User: The target is a DUF6673 domain-containing protein from Lachnospiraceae.

Target sequence: MVIHGICLDFALYNADKDTKEKYFRELEKMQHLLKNVPHGNEQEKNKYLCDSIKQMFDSIFGEGAGVEVCGEENDLLLHMDAYEQLVNEQIRQQEQYNGIMERLGSMRKRK

Starting nanobody, numbered sequentially along the chain: DVQLVESGGGLVQPGGSLRLSCAASESILRFLIVAWYRQGPGEQRELVAVIFGPDFITYADSVKGRFTISRDNAKNMVYLLMSNLRPEDTAVYYCNRGRRPPWGQGTQVTVSS

The two are predicted to dock like this:
Amino acid sequence: MVIHGICLDFALYNADKDTKEKYFRELEKMQHLLKNVPHGNEQEKNKYLCDSIKQMFDSIFGEGAGVEVCGEENDLLLHMDAYEQLVNEQIRQQEQYNGIMERLGSMRKRK
Amino acid sequence: DVQLVESGGGLVQPGGSLRLSCAASESILRFLIVAWYRQGPGEQRELVAVIFGPDFITYADSVKGRFTISRDNAKNMVYLLMSNLRPEDTAVYYCNRGRRPPWGQGTQVTVSS
Repeated sequence: MVIHGICLDFALYNADKDTKEKYFRELEKMQHLLKNVPHGNEQEKNKYLCDSIKQMFDSIFGEGAGVEVCGEENDLLLHMDAYEQLVNEQIRQQEQYNGIMERLGSMRKRK
Repeated sequence: DVQLVESGGGLVQPGGSLRLSCAASESILRFLIVAWYRQGPGEQRELVAVIFGPDFITYADSVKGRFTISRDNAKNMVYLLMSNLRPEDTAVYYCNRGRRPPWGQGTQVTVSS
């Protein structure tokens, strides 16, 4: 997949379960983080979110991936967009996988 | 494409309140990011508030404590509750999925005696 011009190897529904487990661990951490944002002014909250999104990308794709995708600045909407694209791609891959499984099941039953 | 339509603007006295609505043509469960912007006469469009998922909310310093962003996933709506309005809040208000064209028509808010 490509996010902000950066090519990322993201395949969750193949034989490599390690990538899938890592992604869902990071997703869960991010969801908890969003509910427990530390106290601070808006700039501090925004930096915390930007840093957390970079760390998620680094964990999934390797050190430096967060900076490559989101830059070094605390551009809040850019970071949020990268996270949304990643989550939407996981959802898209799940739907594609479910569709293949449904078609295969349907073909067996029609015989 | 998803369309976002702003409504709820009007003329209000200083100190008054308005609630703006952002209606989505499709389920907003698809959208993690919804932001309100405003553009005053001769000014650049500025970010006012962002809601990211159900729980992360951030505001421009100029509106913090007076404005409240919220979302209602069942109604496919995002709201901006504006309280203690000032003449400086006079602008066309837009909702958007981030900084993504196309922009809607917006809804005019005028704060005047």

Model: All structures and binding effects discussed here are computed predictions, not measurements.

User: What happens when the nanobody changes leucine 29 to valine in CDR1 and isoleucine 57 to leucine in CDR2?

Model: The variant is superior by the score and becomes the working design. Position 29 has no steady target contact either way, and position 57 keeps its backbone hydrogen bond to target Lys45. Binder Arg30 gains a salt bridge with target Glu95, which may explain the improvement, though neither substitution can be credited alone.

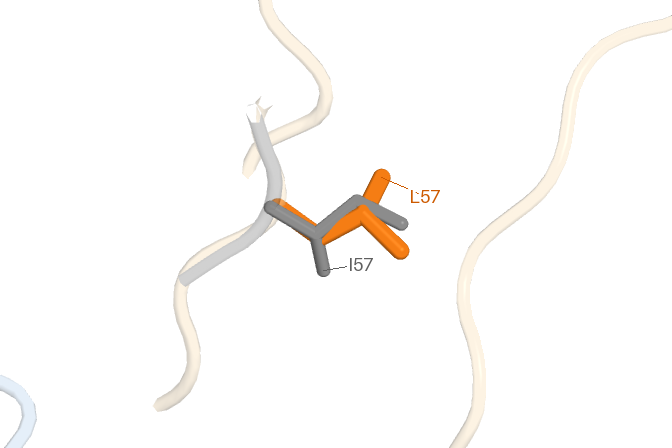
Isoleucine 57 to leucine, with the old side chain gray and the new one orange; target residues, blue in these close-ups, are too distant to appear here. Here and below, any dashes link polar atoms that lie close in one sampled model; the text counts only contacts that most of the models share.

User: What about aspartate 55 to glutamate with tyrosine 59 to glutamate, both in CDR2?

Model: By the score this is far inferior, so both are dropped. Asp55 rested against target Lys35, which Glu55 only grazes. Position 59 loses its backbone hydrogen bond to target Glu42, and binder Lys64 stops packing against that residue. Charge repulsion between the new Glu59 and Glu42 could contribute.

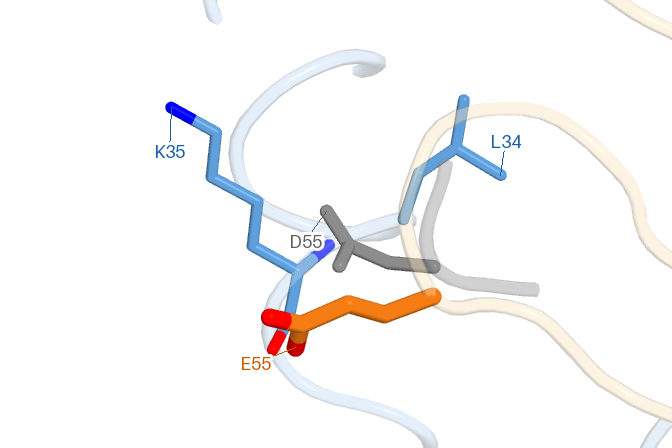
Aspartate 55 to glutamate, beside target Leu34 and Lys35.

User: And proline 54 to glutamate, in the same loop?

Model: That variant is superior by the score, and Glu54 joins the working design. Neither residue touches the target steadily, so the contacts do not explain the gain.

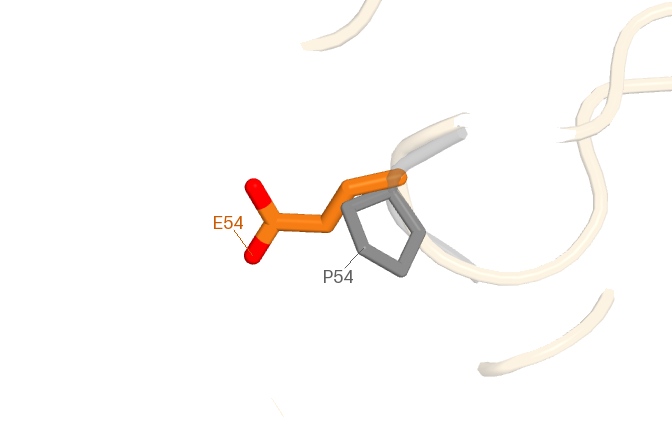
Proline 54 to glutamate, with no target residue near enough to draw.

User: How does phenylalanine 56 to methionine in CDR2 fare?

Model: It is far inferior by the score and is set aside. Phe56 nestles among target Leu34, Val37, Lys45, Leu49 and Met80, whereas the variant has no reliably predicted binding position. Methionine is hydrophobic too, so this patch may need the shape of a rigid, flat ring.

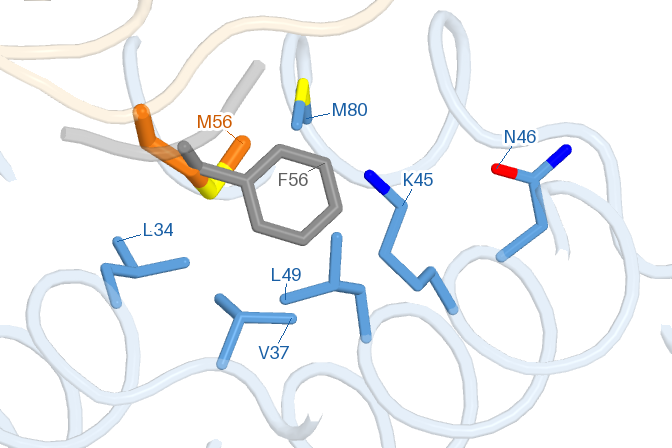
Phenylalanine 56 to methionine, among target Leu34, Val37, Lys45, Leu49 and Met80.

User: Suppose we combine arginine 30 to glycine in CDR1 with phenylalanine 52 to tryptophan in CDR2?

Model: The pair is far inferior by the score, and neither is kept. Arg30 formed the salt bridge with target Glu95, while Phe52 lay against target Leu34, Leu49, Met80 and Tyr83. The variant cannot be placed on the target with confidence. Glycine removes the charge and tryptophan may crowd the hydrophobic patch, but their effects cannot be separated.

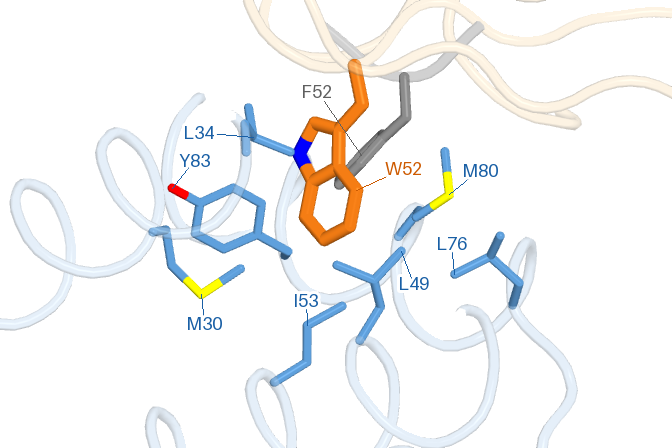
Phenylalanine 52 to tryptophan, with target Leu34, Leu49, Met80 and Tyr83.

User: What about leucine 32 to isoleucine, isoleucine 33 to valine and valine 34 to leucine in CDR1, plus aspartate 55 to phenylalanine?

Model: Together they are superior by the score, and all four enter the working design. Ile32 keeps the contacts with target Tyr83 and Glu84 and adds Val87. The smaller Val33 gives up target Asp81 but retains Met80 and Glu84. Binder Leu34 has no steady contact, Phe55 meets target Lys35 as aspartate did, and binder Val50 loses target Leu77. The added hydrophobic contact with Val87 may help, but no substitution is isolated.

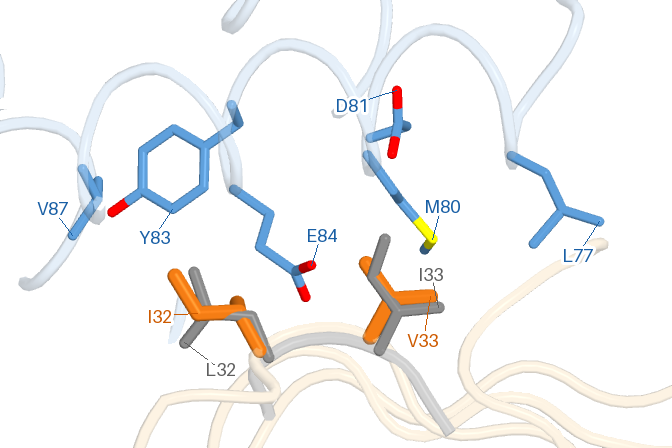
Leucine 32 to isoleucine and isoleucine 33 to valine, beside target Met80, Asp81, Tyr83, Glu84 and Val87.

User: How about arginine 30 to asparagine, phenylalanine 55 to valine, leucine 57 to histidine and, in CDR3, arginine 97 to tyrosine?

Model: This set is far inferior by the score and is discarded. Arg30 engaged target Asn88, Ile91 and Glu95, and Arg97 formed a salt bridge with target Glu84; neither replacement makes a steady contact. Positions 55 and 57 keep their partners, but binder Ile32 loses its backbone hydrogen bond to Glu84, and Arg99 its salt bridge with target Asp75. Removing positive charges that face an acidic surface is a plausible cause.

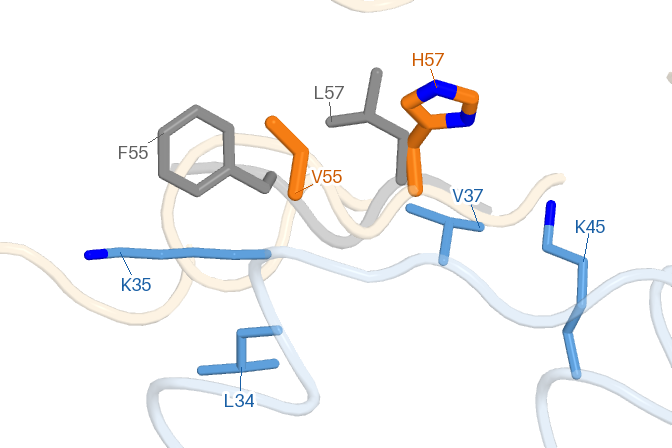
Phenylalanine 55 to valine and leucine 57 to histidine, near target Leu34, Lys35, Val37 and Lys45.

User: What of valine 29 to threonine, phenylalanine 31 to methionine and isoleucine 32 to leucine in CDR1, with phenylalanine 55 to aspartate?

Model: The variant is about level by the score, so the working design stands. Position 29 still lacks a steady contact, 31 still only brushes target Glu84, and 32 and 55 keep their partners. Even Leu32 reaches target Val87 here, so that contact does not require isoleucine. These positions seem fairly tolerant.

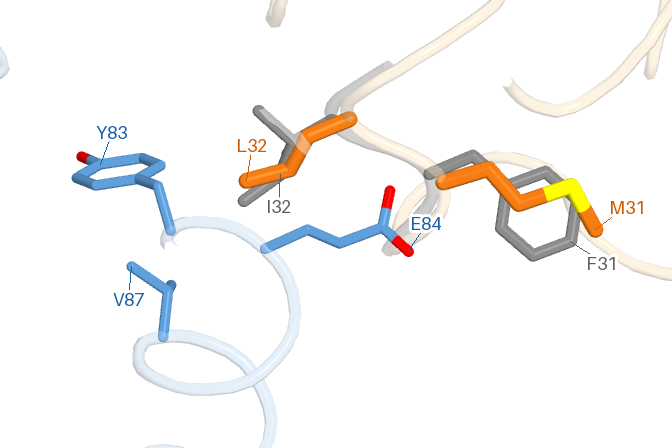
Phenylalanine 31 to methionine and isoleucine 32 to leucine, beside target Tyr83, Glu84 and Val87.

User: And phenylalanine 56 to glutamine?

Model: Far inferior by the score, it is not carried forward. The ring's packing around target Leu34, Val37 and Leu49 gives way to no dependable predicted arrangement. A flexible, polar amide probably suits this largely nonpolar patch poorly.

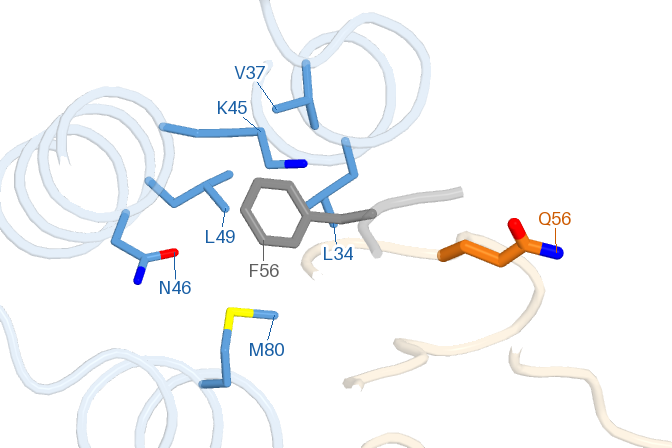
Phenylalanine 56 to glutamine, among target Leu34, Val37, Lys45, Leu49 and Met80.

User: What happens with valine 50 to isoleucine, phenylalanine 55 to leucine and phenylalanine 56 to asparagine in CDR2, plus arginine 100 to serine in CDR3?

Model: The result is far inferior by the score, and none is kept. Ile50 still touches target Met80, and Leu55 adds target Leu34 to Lys35. However, Asn56 holds none of the ring's contacts, and Ser100 lacks the arginine's salt bridges with target Asp81 and Glu84. The nanobody shifts, and target Lys45 trades binder Leu57 for Tyr59 and Asp61. Losing Phe56 may be enough to explain the drop, though the other substitutions could add to it.

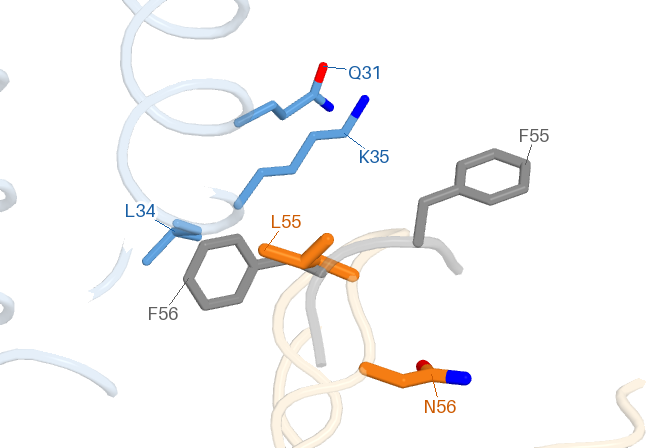
Phenylalanine 55 to leucine and phenylalanine 56 to asparagine, with the old binder overlaid on the new pose near target Gln31, Leu34 and Lys35.

User: What about valine 33 to isoleucine alone?

Model: It is roughly tied by the score, and Val33 stays. Isoleucine regains target Asp81 while keeping Met80, Glu84 and the backbone hydrogen bond to Glu84. Either branched hydrophobic side chain appears to fit.

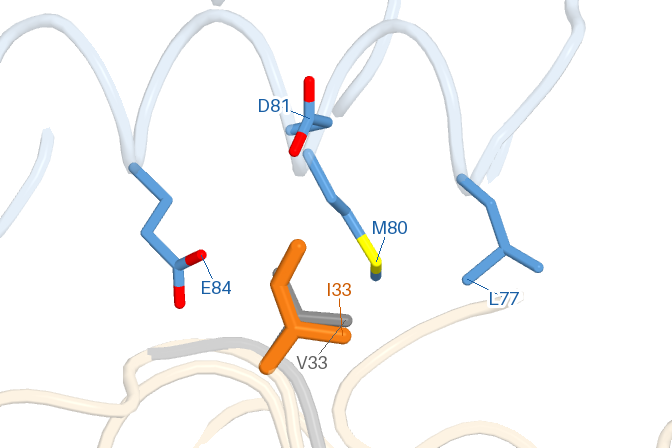
Valine 33 to isoleucine, beside target Leu77, Met80, Asp81 and Glu84.

User: How does phenylalanine 56 to tyrosine do?

Model: By the score it is far inferior, so Phe56 remains. Tyrosine keeps target Val37 and Leu49 and picks up Leu76, but loses Leu34, Lys45 and Met80. Binder Ile32, Val33 and Val50 also lose packing contacts. The only addition is a hydroxyl, which suggests the site accommodates extra length or polarity poorly.

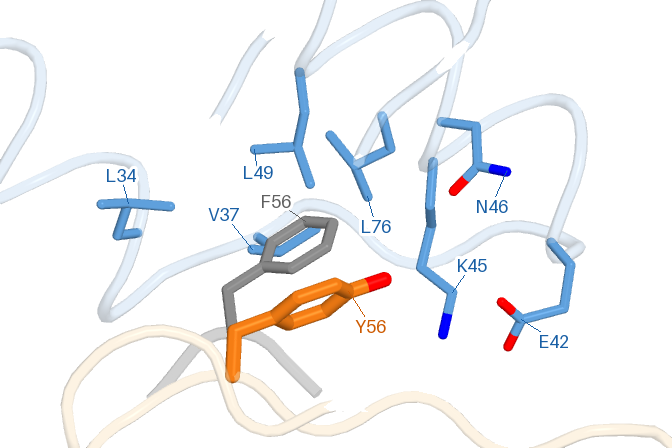
Phenylalanine 56 to tyrosine, among target Leu34, Val37, Lys45, Leu49 and Leu76.

User: And isoleucine 32 to leucine and phenylalanine 55 to leucine, with glycine 98 to serine and arginine 100 to asparagine in CDR3?

Model: That combination is inferior by the score and is left behind. Leu32 misses target Val87 this time, Leu55 keeps target Lys35, and Ser98 loses glycine's faint touch on target Leu77. Asn100 makes neither of the salt bridges with target Asp81 and Glu84. That lost charge pairing is a likely contributor, although it is not tested alone.

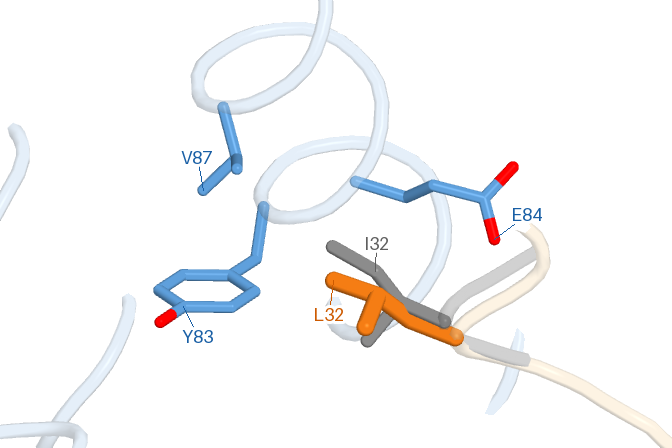
Isoleucine 32 to leucine, beside target Tyr83, Glu84 and Val87.

User: What about phenylalanine 55 to glutamate, tyrosine 59 to histidine, arginine 97 to histidine and arginine 100 to serine?

Model: The variant is far inferior by the score, leaving the working design unchanged. Glu55 only skims target Leu34 and Lys35, and His59 loses the backbone hydrogen bond to target Glu42. The salt bridges from positions 97 and 100 vanish, as do those from the unchanged Arg30 and Arg99. Several anchors weaken together in the model, so no single substitution can be blamed.

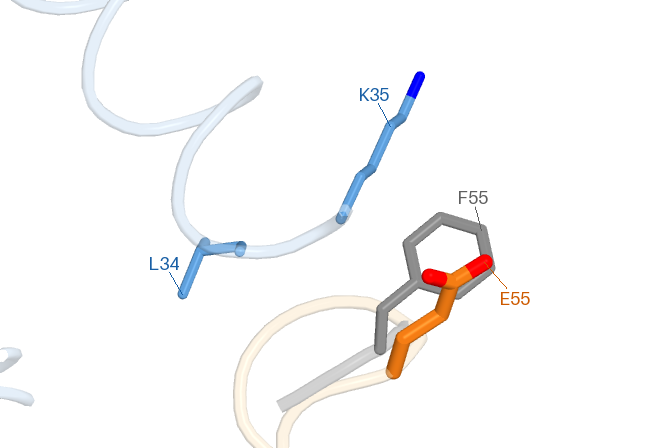
Phenylalanine 55 to glutamate, near target Leu34 and Lys35.

User: How do phenylalanine 52 to leucine and phenylalanine 55 to leucine fare together?

Model: They are far inferior by the score and are not adopted. Phe52 spans target Leu34, Leu49, Ile53, Met80 and Tyr83; Leu52 keeps only Met80 and adds Leu76. Position 55 still meets target Lys35, so the likelier cause is that leucine underfills the space at 52.

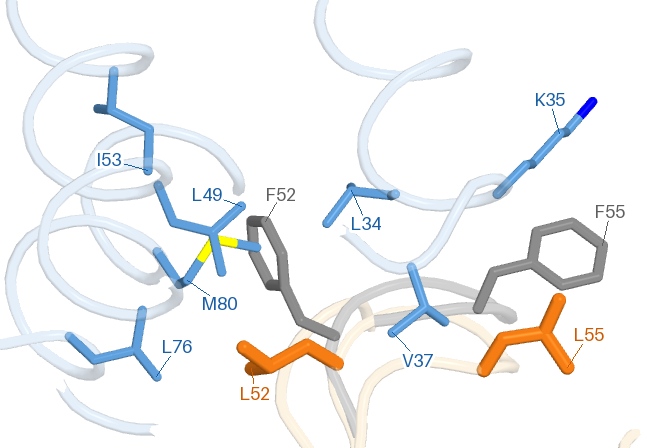
Phenylalanine 52 to leucine and phenylalanine 55 to leucine, with target Leu34, Lys35, Leu49, Ile53, Leu76 and Met80.

User: And phenylalanine 52 to tyrosine with threonine 58 to glycine, both in CDR2?

Model: This pair is also far inferior by the score and is dropped. Tyr52 keeps target Met80 but trades the ring's other partners for Leu76 and Leu77, hydrogen bonding to the Leu77 backbone. Gly58 loses threonine's hydrogen bonds to target Glu42 and Asn46. The hydroxyl may draw the ring out of its hydrophobic seat, but either substitution could be responsible.

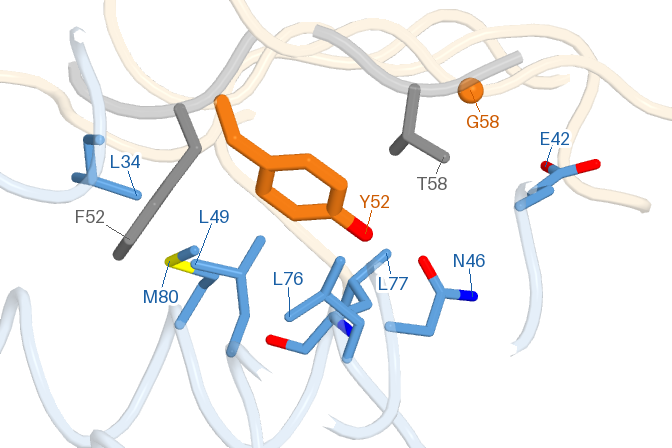
Phenylalanine 52 to tyrosine and threonine 58 to glycine, with target Leu34, Glu42, Asn46, Leu49, Leu76, Leu77 and Met80.

User: Which design is best overall?

Model: The working design, which carries Val29, Ile32, Val33, Leu34, Glu54, Phe55 and Leu57, is far superior to the start by the score, and its interface is predicted with confidence.

Final sequence: DVQLVESGGGLVQPGGSLRLSCAASESIVRFIVLAWYRQGPGEQRELVAVIFGEFFLTYADSVKGRFTISRDNAKNMVYLLMSNLRPEDTAVYYCNRGRRPPWGQGTQVTVSS

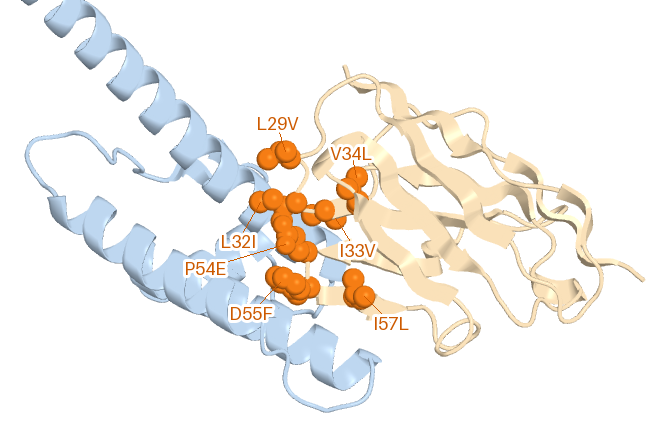
The whole final complex, with the target pale blue, the binder pale orange and side chains that differ from the start as orange spheres.

User: What does this target want from a binder?

Model: The predictions favor phenylalanine at binder positions 52 and 56, covering the hydrophobic surface around target Leu34, Leu49 and Met80. The evidence is firmest at 56, where methionine, glutamine and tyrosine each fare far worse alone; the replacements at 52 always come with another substitution.

Around those rings, they favor branched hydrophobic residues at binder 32 and 33, against the target helix bearing Met80, Tyr83 and Glu84. Arginines at binder 30, 97, 99 and 100 pair with target Glu95, Glu84, Asp75 and Asp81, though their individual worth is untested. Binder Thr58, Lys64 and the backbones of 57 and 59 supply polar contacts to target Glu42, Lys45 and Asn46.

Binder positions 29, 31 and 55 appear more forgiving. The predictions argue against resizing the two central rings or adding polar groups to them, removing the arginines, or disturbing the contacts around target Glu42.